The target is elongation factor P from Planctomycetota, possibly one domain of it: MRASDIRKGQAIRMDGKLFVVTNADHNTPGNLRAKVQFKLRDVVKGTIMDKRVGATDDMELINLDRRQVEYLYSDNDGHWVMDLETYDQQPIPKEVFGTDILYLKPNTQITAEFFEGKVTSYELPKTVELKVTDCPPGIKGATATNQTKDAEMETGLKVKVPPFIEIGEVIRIGTDNGNYLSRA

The starting design is a 63-residue minibinder: GFKRAKRILKRMFRAALKIARKMKSPKKPNEKRRYKRAFKRNLKKLMKAAGKMKKRLRRMKRQ

The two are predicted to dock like this:
């Protein structure tokens, strides 16, 4: 596939390695050949690199298998998910999710993209509902807009919450930034 | 710990139940064989985990 046809979110193979395109900028200098500036995430290492190529350069586009999966549990082998179409189960290496796993309680459904059995990317739900398992005691009548306190959710996720939140409450959290949204 | 192992067993059992329901109501050809294989693999994992937990419990009682 020509480099000019490759978009953000697609995967390519280059020098025997798999990369996900995190950004693609097209540049057509006046009397020069058109170029594409890629930002690429190495799927194995997780590192991001910049790569500039000719717009007509032939690139190996890799088709990803997009699957709905259900998070089951975690152990020493990784974060176990079940494919919702085939019901095959596999461990996903802990490096893939990093701390994002803390948004997921068991039976949460996510979209994952796979290449040759290896996960390359995933989508968290936009919001999650988690139970508070530890925080300072609630302050009756607290209304100050700048006051927050640290709470720990049932998954270990740490969230800054309003002072009135108490242990045992279920709260809604935005996964894009980790922010408290509301009581559930 | 023991509490975590119990939660993992419960989740394996819940997954087995989902597969079993699909085995009763296949929608496409060959789905029943696929679900049967998935169920068998999940059951094998569940029995292995339960056996490990039973051995651990016996050791704790002898201490």
């Amino acid at each position: 596939m020509r480099a000019s046809d490759i978009r953000k979110g697609q995967a390519i193979r280059m020098d025997g390695k798999l990369f996900v395109v995190t950004n693609a900028d097209h540049n057509t200098p006046g009397n020069l050949r058109a170029k594409v500036q890629f930002k690429l995430r190495d799927v194995v290492k997780g590192t991001i690199m910049d790569k500039r190529v000719g717009a007509t350069d032939d690139m190996e586009l890799i088709n990803l298998d997009r699957r709905q999966v259900e998070y089951l549990y975690s152990d020493n082998d990784g974060h176990w998910v079940m494919d919702l179409e085939t019901y095959d189960q596999q461990p996903i290496p802990k490096e893939v999710f990093g701390t994002d796993i803390l948004y997921l309680k068991p039976n949460t459904q996510i979209t994952a993209e796979f290449f040759e059995g290896k996960v390359t990317s995933y989508e968290l739900p936009k919001t999650v509902e988690l139970k508070v398992t530890d925080c300072p005691p609630g302050i009756k009548g607290a209304t100050a807009t700048n006051q927050t306190k640290d709470a720990e959710m049932e998954t270990g996720l740490k969230v800054k919450v309003p002072p009135f939140i108490e242990i045992g409450e279920v709260i809604r959290i935005g996964t894009d930034n980790g922010n408290y949204l509301s009581r559930a | 710990g023991f509490k975590r192992a119990k939660r993992i067993l419960k989740r394996m059992f819940r997954a087995a139940l989902k597969i079993a329901r699909k085995m009763k109501s296949p929608k496409k050809p060959n789905e029943k064989r696929r679900y049967k294989r998935a169920f068998k693999r999940n059951l094998k994992k569940l029995m292995k985990a339960a056996g490990k937990m039973k051995k651990r419990l016996r050791r704790m009682k002898r201490q």

The site lies mainly on strands of the target, which carry E70 through D75, W80, M82, Y87 through Q89, and N107, while loops add N76, E85, T86 and P106. The binder's first helix runs past target Y73, M82 and Y87, and its second meets T86 through Q89 and W80. All structures and binding changes described here are computed predictions, not measurements. Each mutant is compared with its parent, the best design up to that point.

The first mutant carries R41F and L46I, both in the second helix. In the starting design R41 forms a salt bridge with target D88, while L46 has no lasting contact with the target. Following these substitutions, the binder is predicted to bind more tightly, and the mutant becomes the parent. F41 gives up the salt bridge to rest against target W80 and Q89, and binder K45 gains a salt bridge to target D75. Since I46 stays out of the interface, aromatic packing at 41 is the likelier source of the gain, though neither change is tested alone.

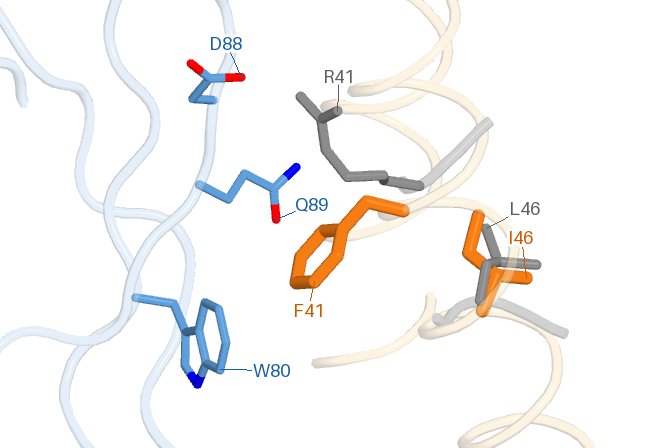
R41F and L46I near target W80, D88 and Q89, with old side chains in gray, new ones in orange and target residues in blue. These views use one predicted model apiece and draw its polar contacts as dashes; the text counts only contacts that most of the models share.

The next mutant combines I8L and I19Y in the first helix, where I8 lies against target Y73 and I19 against M82 and Y87. With this pair, the complex is expected to form far less readily, and the parent stays. No reliable binding arrangement emerges. Tyrosine may be too large for position 19, or leucine the wrong shape for position 8, but there are no contacts to settle the matter.

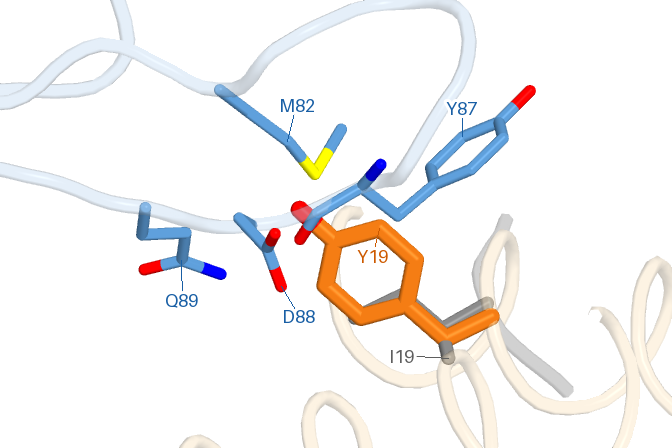
I19Y laid onto the parent's pose, with target M82, Y87, D88 and Q89.

M12F and F41Y alter one residue in each helix. M12 touches target Y73, and F41 touches W80 and Q89. For predicted binding, the combination is very harmful, and it is dropped. The mutant cannot be placed on the target with confidence. A rigid ring in place of flexible methionine could crowd Y73, and the added hydroxyl at 41 might be partly buried without a partner.

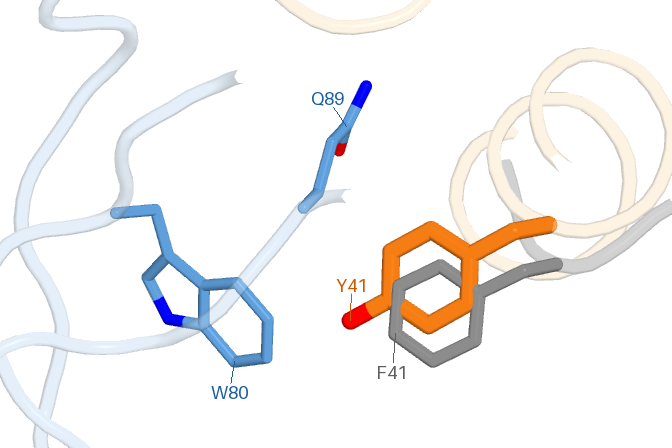
F41Y beside target W80 and Q89.

A broader mutant brings together K18H, I19T, R34S and Y35R. In the parent, K18 pairs with the charge of target E70, I19 contacts M82 and Y87, R34 leans on T86, and Y35 on Y87. After these changes, the modelled binder holds the target far less tightly, so the parent is kept. Its position on the target is uncertain. Weakening a charge pair while stripping nonpolar surface from around Y87 is a plausible cause.

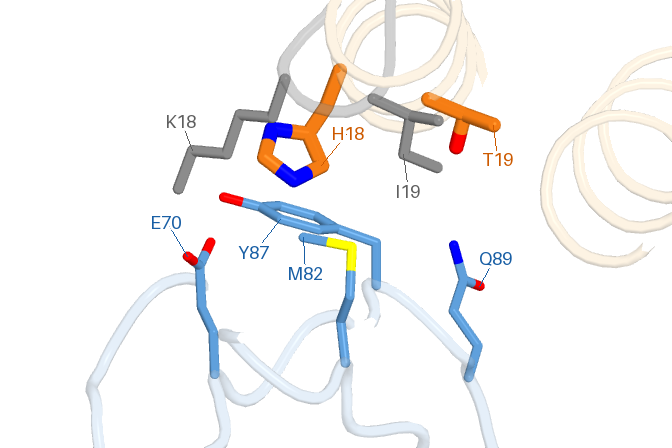
K18H and I19T laid onto the parent's pose, with target E70, M82, Y87 and Q89.

R11Q and N42T come next. R11 lies across target Y73 and P106, and N42 hydrogen bonds to Q89. If the binder undergoes both, its complex is predicted to form more readily, and this mutant is the new parent. Q11 contacts target L72 and P106 and hydrogen bonds to N107, while T42 keeps the bond to Q89. Binder R14 loses its own bond to N107, and A15 its contact with L72. The shorter glutamine may fit this corner better than arginine, though T42 could share the credit.

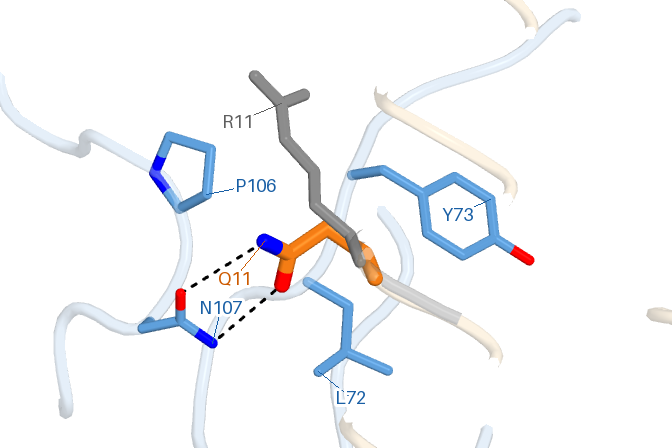
R11Q among target L72, Y73, P106 and N107.

Another mutant carries I8T, K18R, I19L and G51K. I8 rests on target Y73, K18 pairs with E70, I19 now rests on Y87, and G51 has no regular partner. The computed effect on binding is strongly harmful, and none of the four is retained. The binder shifts: T8 hydrogen bonds to the target's S74 backbone and touches D75, R18 turns to N107, and L19 meets M82, while K51 stays clear. Binder R34 and Y35 gain hydrogen bonds, but R4 and Q11 lose theirs. The new polar contacts apparently do not repay what is lost at Y73 and E70.

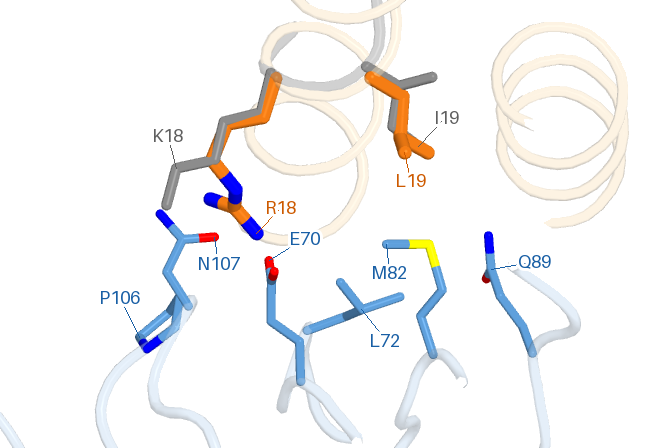
K18R and I19L, with the parent laid onto the new pose, beside target E70, L72, M82, Q89, P106 and N107.

M12F returns with K22E, replacing residues that lie against target Y73 and Y87, respectively. Following this pair, the binder is expected to bind far less tightly, leaving the parent in place. Again no dependable pose is found. The recurrence casts suspicion on phenylalanine at 12, but glutamate at 22 also brings negative charge toward an acidic target surface.

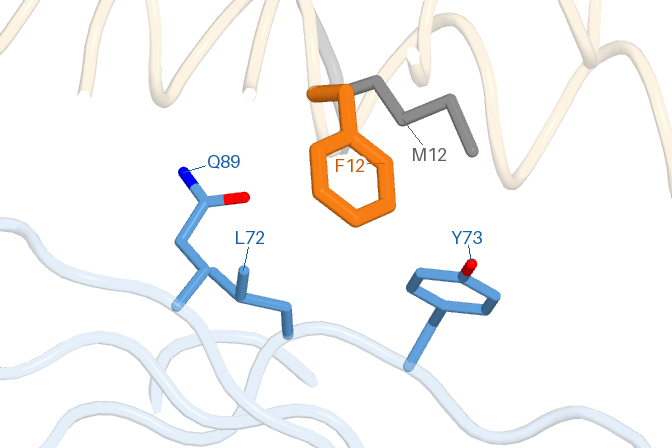
M12F near target L72, Y73 and Q89.

I8T is next combined with K18Q, K24R and R34K. In the parent, I8 contacts target Y73, K18 pairs with E70 and R34 touches T86, while K24 makes no stable contact. With these substitutions, the modelled complex forms less readily, and the mutant is set aside. The binder moves, with T8 bonding to the target's S74 backbone and Q18 to N107. K34 bonds to the E85 backbone and touches T86 and Y87, and R24 remains free. Both mutants containing T8 and lacking K18 slip in similar ways, which suggests that I8, K18 or both hold the first helix in register.

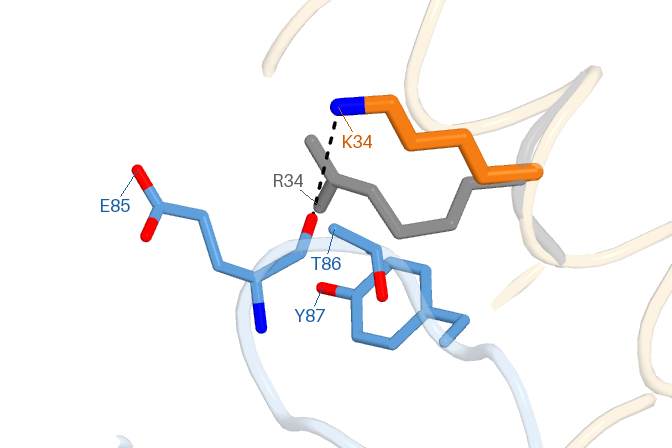
R34K, with the parent laid onto the new pose, beside target E85, T86 and Y87.

R37Y and A38I change neighbors in the second helix. R37 only grazes target D88, and A38 sits against Y87. For predicted binding, the pair is very damaging, and the parent stands. Y37 finds no lasting partner, while I38 presses on Y87 and D88. In the first helix, Q11 and R14 lose contacts with target N107, and A15 trades M82 for L72. A bulky, branched residue at 38 may wedge against the target and disturb the fit further away.

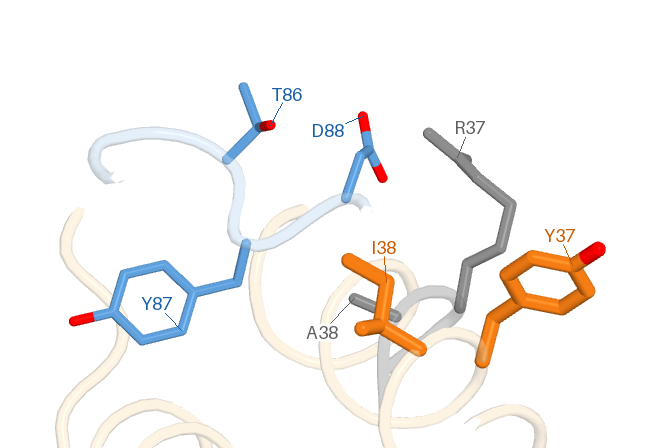
A38I and R37Y near target T86, Y87 and D88.

R4H and K45M each replace a basic residue. R4 hydrogen bonds to the target's S74 backbone, and K45 bonds to Y73 and lies along W80. After these changes, the binder is predicted to bind about as tightly as the parent, which is retained. H4 keeps the backbone bond, M45 keeps the W80 contact without the bond to Y73, and binder Q11 gains a bond to the target's L72 backbone. The nonpolar stem of K45 may therefore matter more than its charged tip.

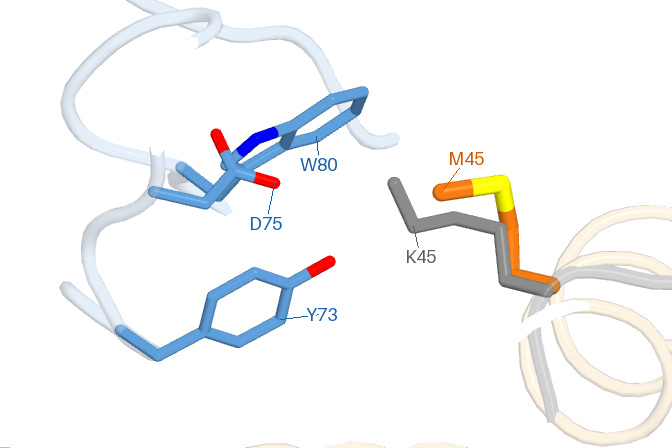
K45M beside target Y73, D75 and W80.

The next mutant carries R4E, M12Q, F13K and A38S. R4 bonds to the target's S74 backbone, M12 touches Y73 and A38 touches Y87, while F13 has no steady partner. If the binder undergoes all four, its complex is expected to form more readily, and the mutant takes over as parent. Q12 hydrogen bonds to target Y73 and Q89. S38 stays against Y87 and adds bonds to D88 and the T86 backbone. K13 makes no lasting contact, and E4 lies near the like charge of D75.

Elsewhere, binder R7 settles on target Y73, K18 on Y87, and Q11 bonds to the L72 backbone, while T42 and K45 lose their bonds to Q89 and Y73. Q12 and S38 probably help by supplying polar partners with little or no added bulk, but no substitution here is isolated.

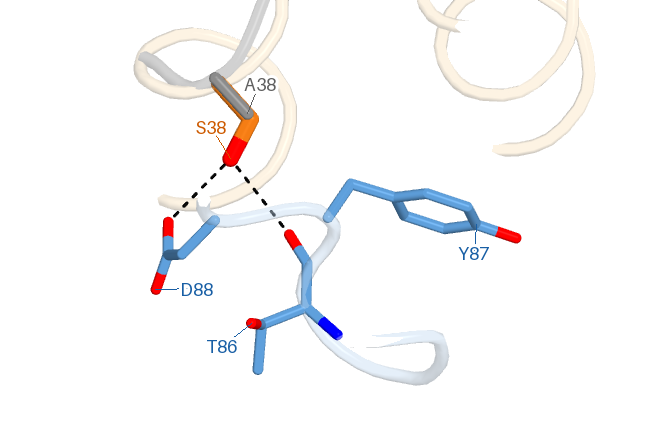
A38S among target T86, Y87 and D88.

Q12I and F41Y follow. Q12 bridges target Y73 and Q89, and F41 rests on W80 and Q89. The predicted effect on binding is severely harmful, and neither is kept. No credible pose results. Isoleucine cannot make the hydrogen bonds of glutamine, yet F41Y also appears in an earlier mutant with the same fate, so either could be responsible.

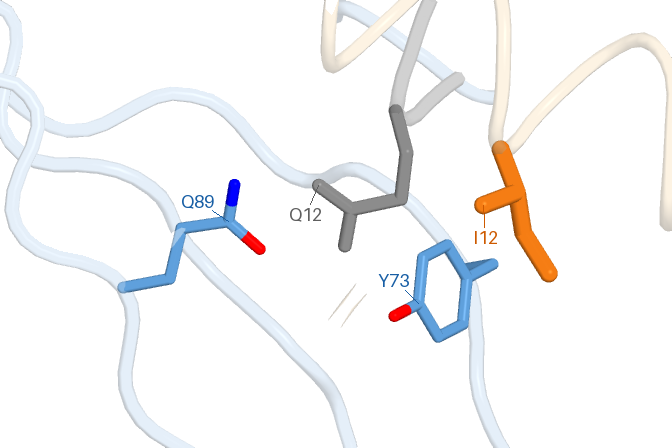
Q12I laid onto the parent's pose, with target Y73 and Q89.

K18R and K22Y replace two lysines that touch target Y87, with K18 also pairing with E70. Following these substitutions, the modelled binder binds less tightly, and both lysines stay. R18 and Y22 preserve those contacts. Binder Y35 gains contacts with the target's E85 backbone and T86, while Q11 loses its bond to the L72 backbone. These small differences do not clearly explain the decline.

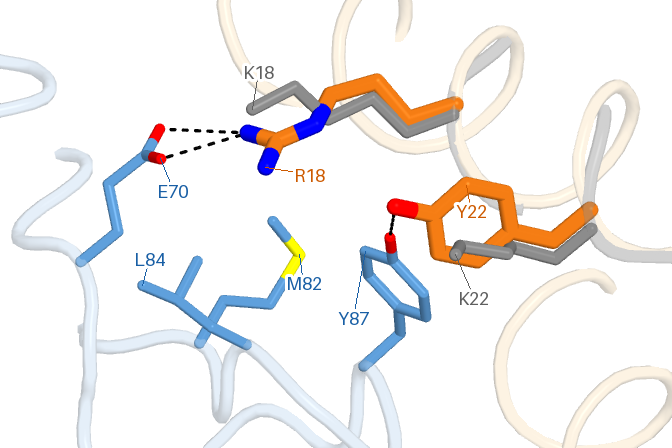
K18R and K22Y near target E70, M82, L84 and Y87.

R14T, A15M, K18H and Y35I are tried together. In the parent, R14 and K18 both form salt bridges with target E70, R14 also touches N107, A15 sits on M82, and K18 and Y35 flank Y87. With this set, the complex is predicted to form less readily, and the parent remains. The binder shifts, leaving T14 without a partner and M15 against target L72, Y73 and N107. H18 hydrogen bonds to E70 and N107, and I35 still touches Y87. Binder K22 takes up a salt bridge to E70, but R7 and I8 leave Y73. Lost charge and added bulk at 15 may together displace the helix.

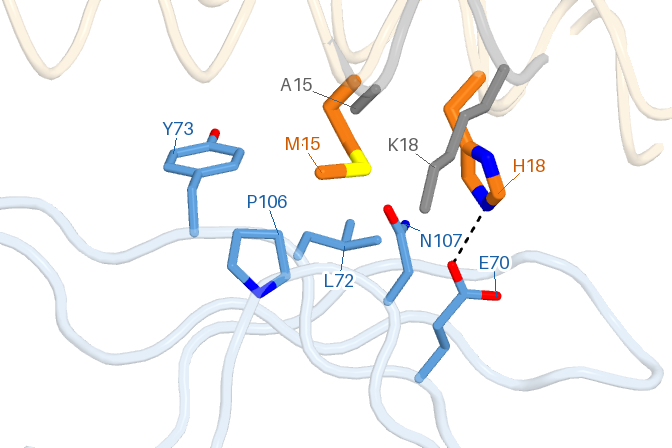
K18H and A15M, with the parent laid onto the new pose, beside target E70, L72, Y73, P106 and N107.

E4L and Q11M make two positions nonpolar. E4 lies near target D75, and Q11 contacts L72 and Y73 while bonding to N107 and the L72 backbone. For computed binding, the pair makes little difference, so the parent is unchanged. L4 rests against D75, M11 against L72, Y73 and P106, and binder R14 picks up a hydrogen bond to N107. Added packing and relief of charge repulsion may offset the bonds that Q11 provided.

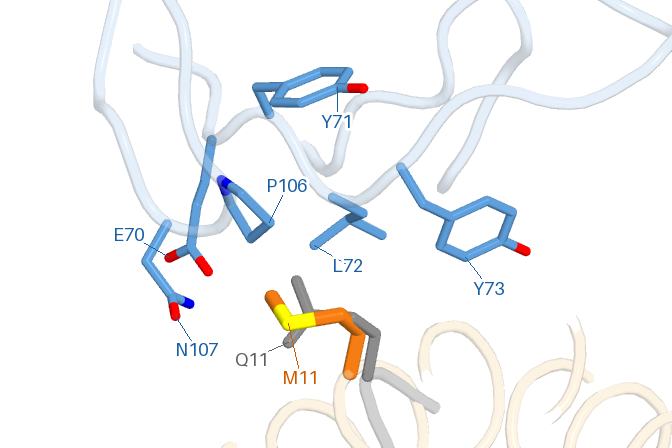
Q11M among target E70, Y71, L72, Y73, P106 and N107.

The best design overall carries R4E, R11Q, M12Q, F13K, A38S, R41F, N42T and L46I. It is predicted to bind far better than the starting design, with a confidently modelled interface.

Its sequence is: GFKEAKRILKQQKRAALKIARKMKSPKKPNEKRRYKRSFKFTLKKIMKAAGKMKKRLRRMKRQ

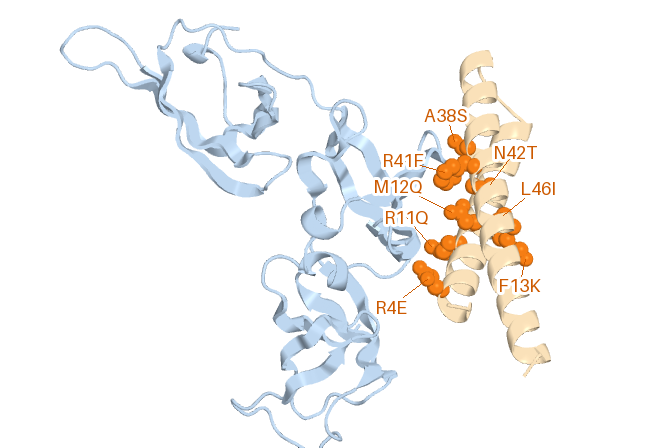
The final complex, with the target in pale blue, the binder in pale orange and side chains that differ from the start as orange spheres.

The predictions favor a binder that covers the target's exposed aromatic residues and meets the polar groups beside them. Target Y73 is served by binder R7, the nonpolar I8, and Q12, whose amide also reaches Q89. Target Y87 is surrounded by I19, Y35 and the stems of K18 and K22. Target W80 suits phenylalanine at 41 and a long side chain, lysine or methionine, at 45. Target E70 is best met by the positive charges of R14 and K18, and every mutant that replaces K18 fares worse, even with arginine.

Small residues are favored at binder positions 15 and 38: alanine against target M82, and serine where it can bond to D88 and the T86 backbone. Position 11 accommodates glutamine or methionine beside target L72, and position 4 tolerates varied chemistry. The predictions argue against phenylalanine or isoleucine at 12, tyrosine at 41, added bulk at 15 or 38, and replacing the isoleucines at 8 and 19, although each of these warnings comes from mutants with more than one substitution.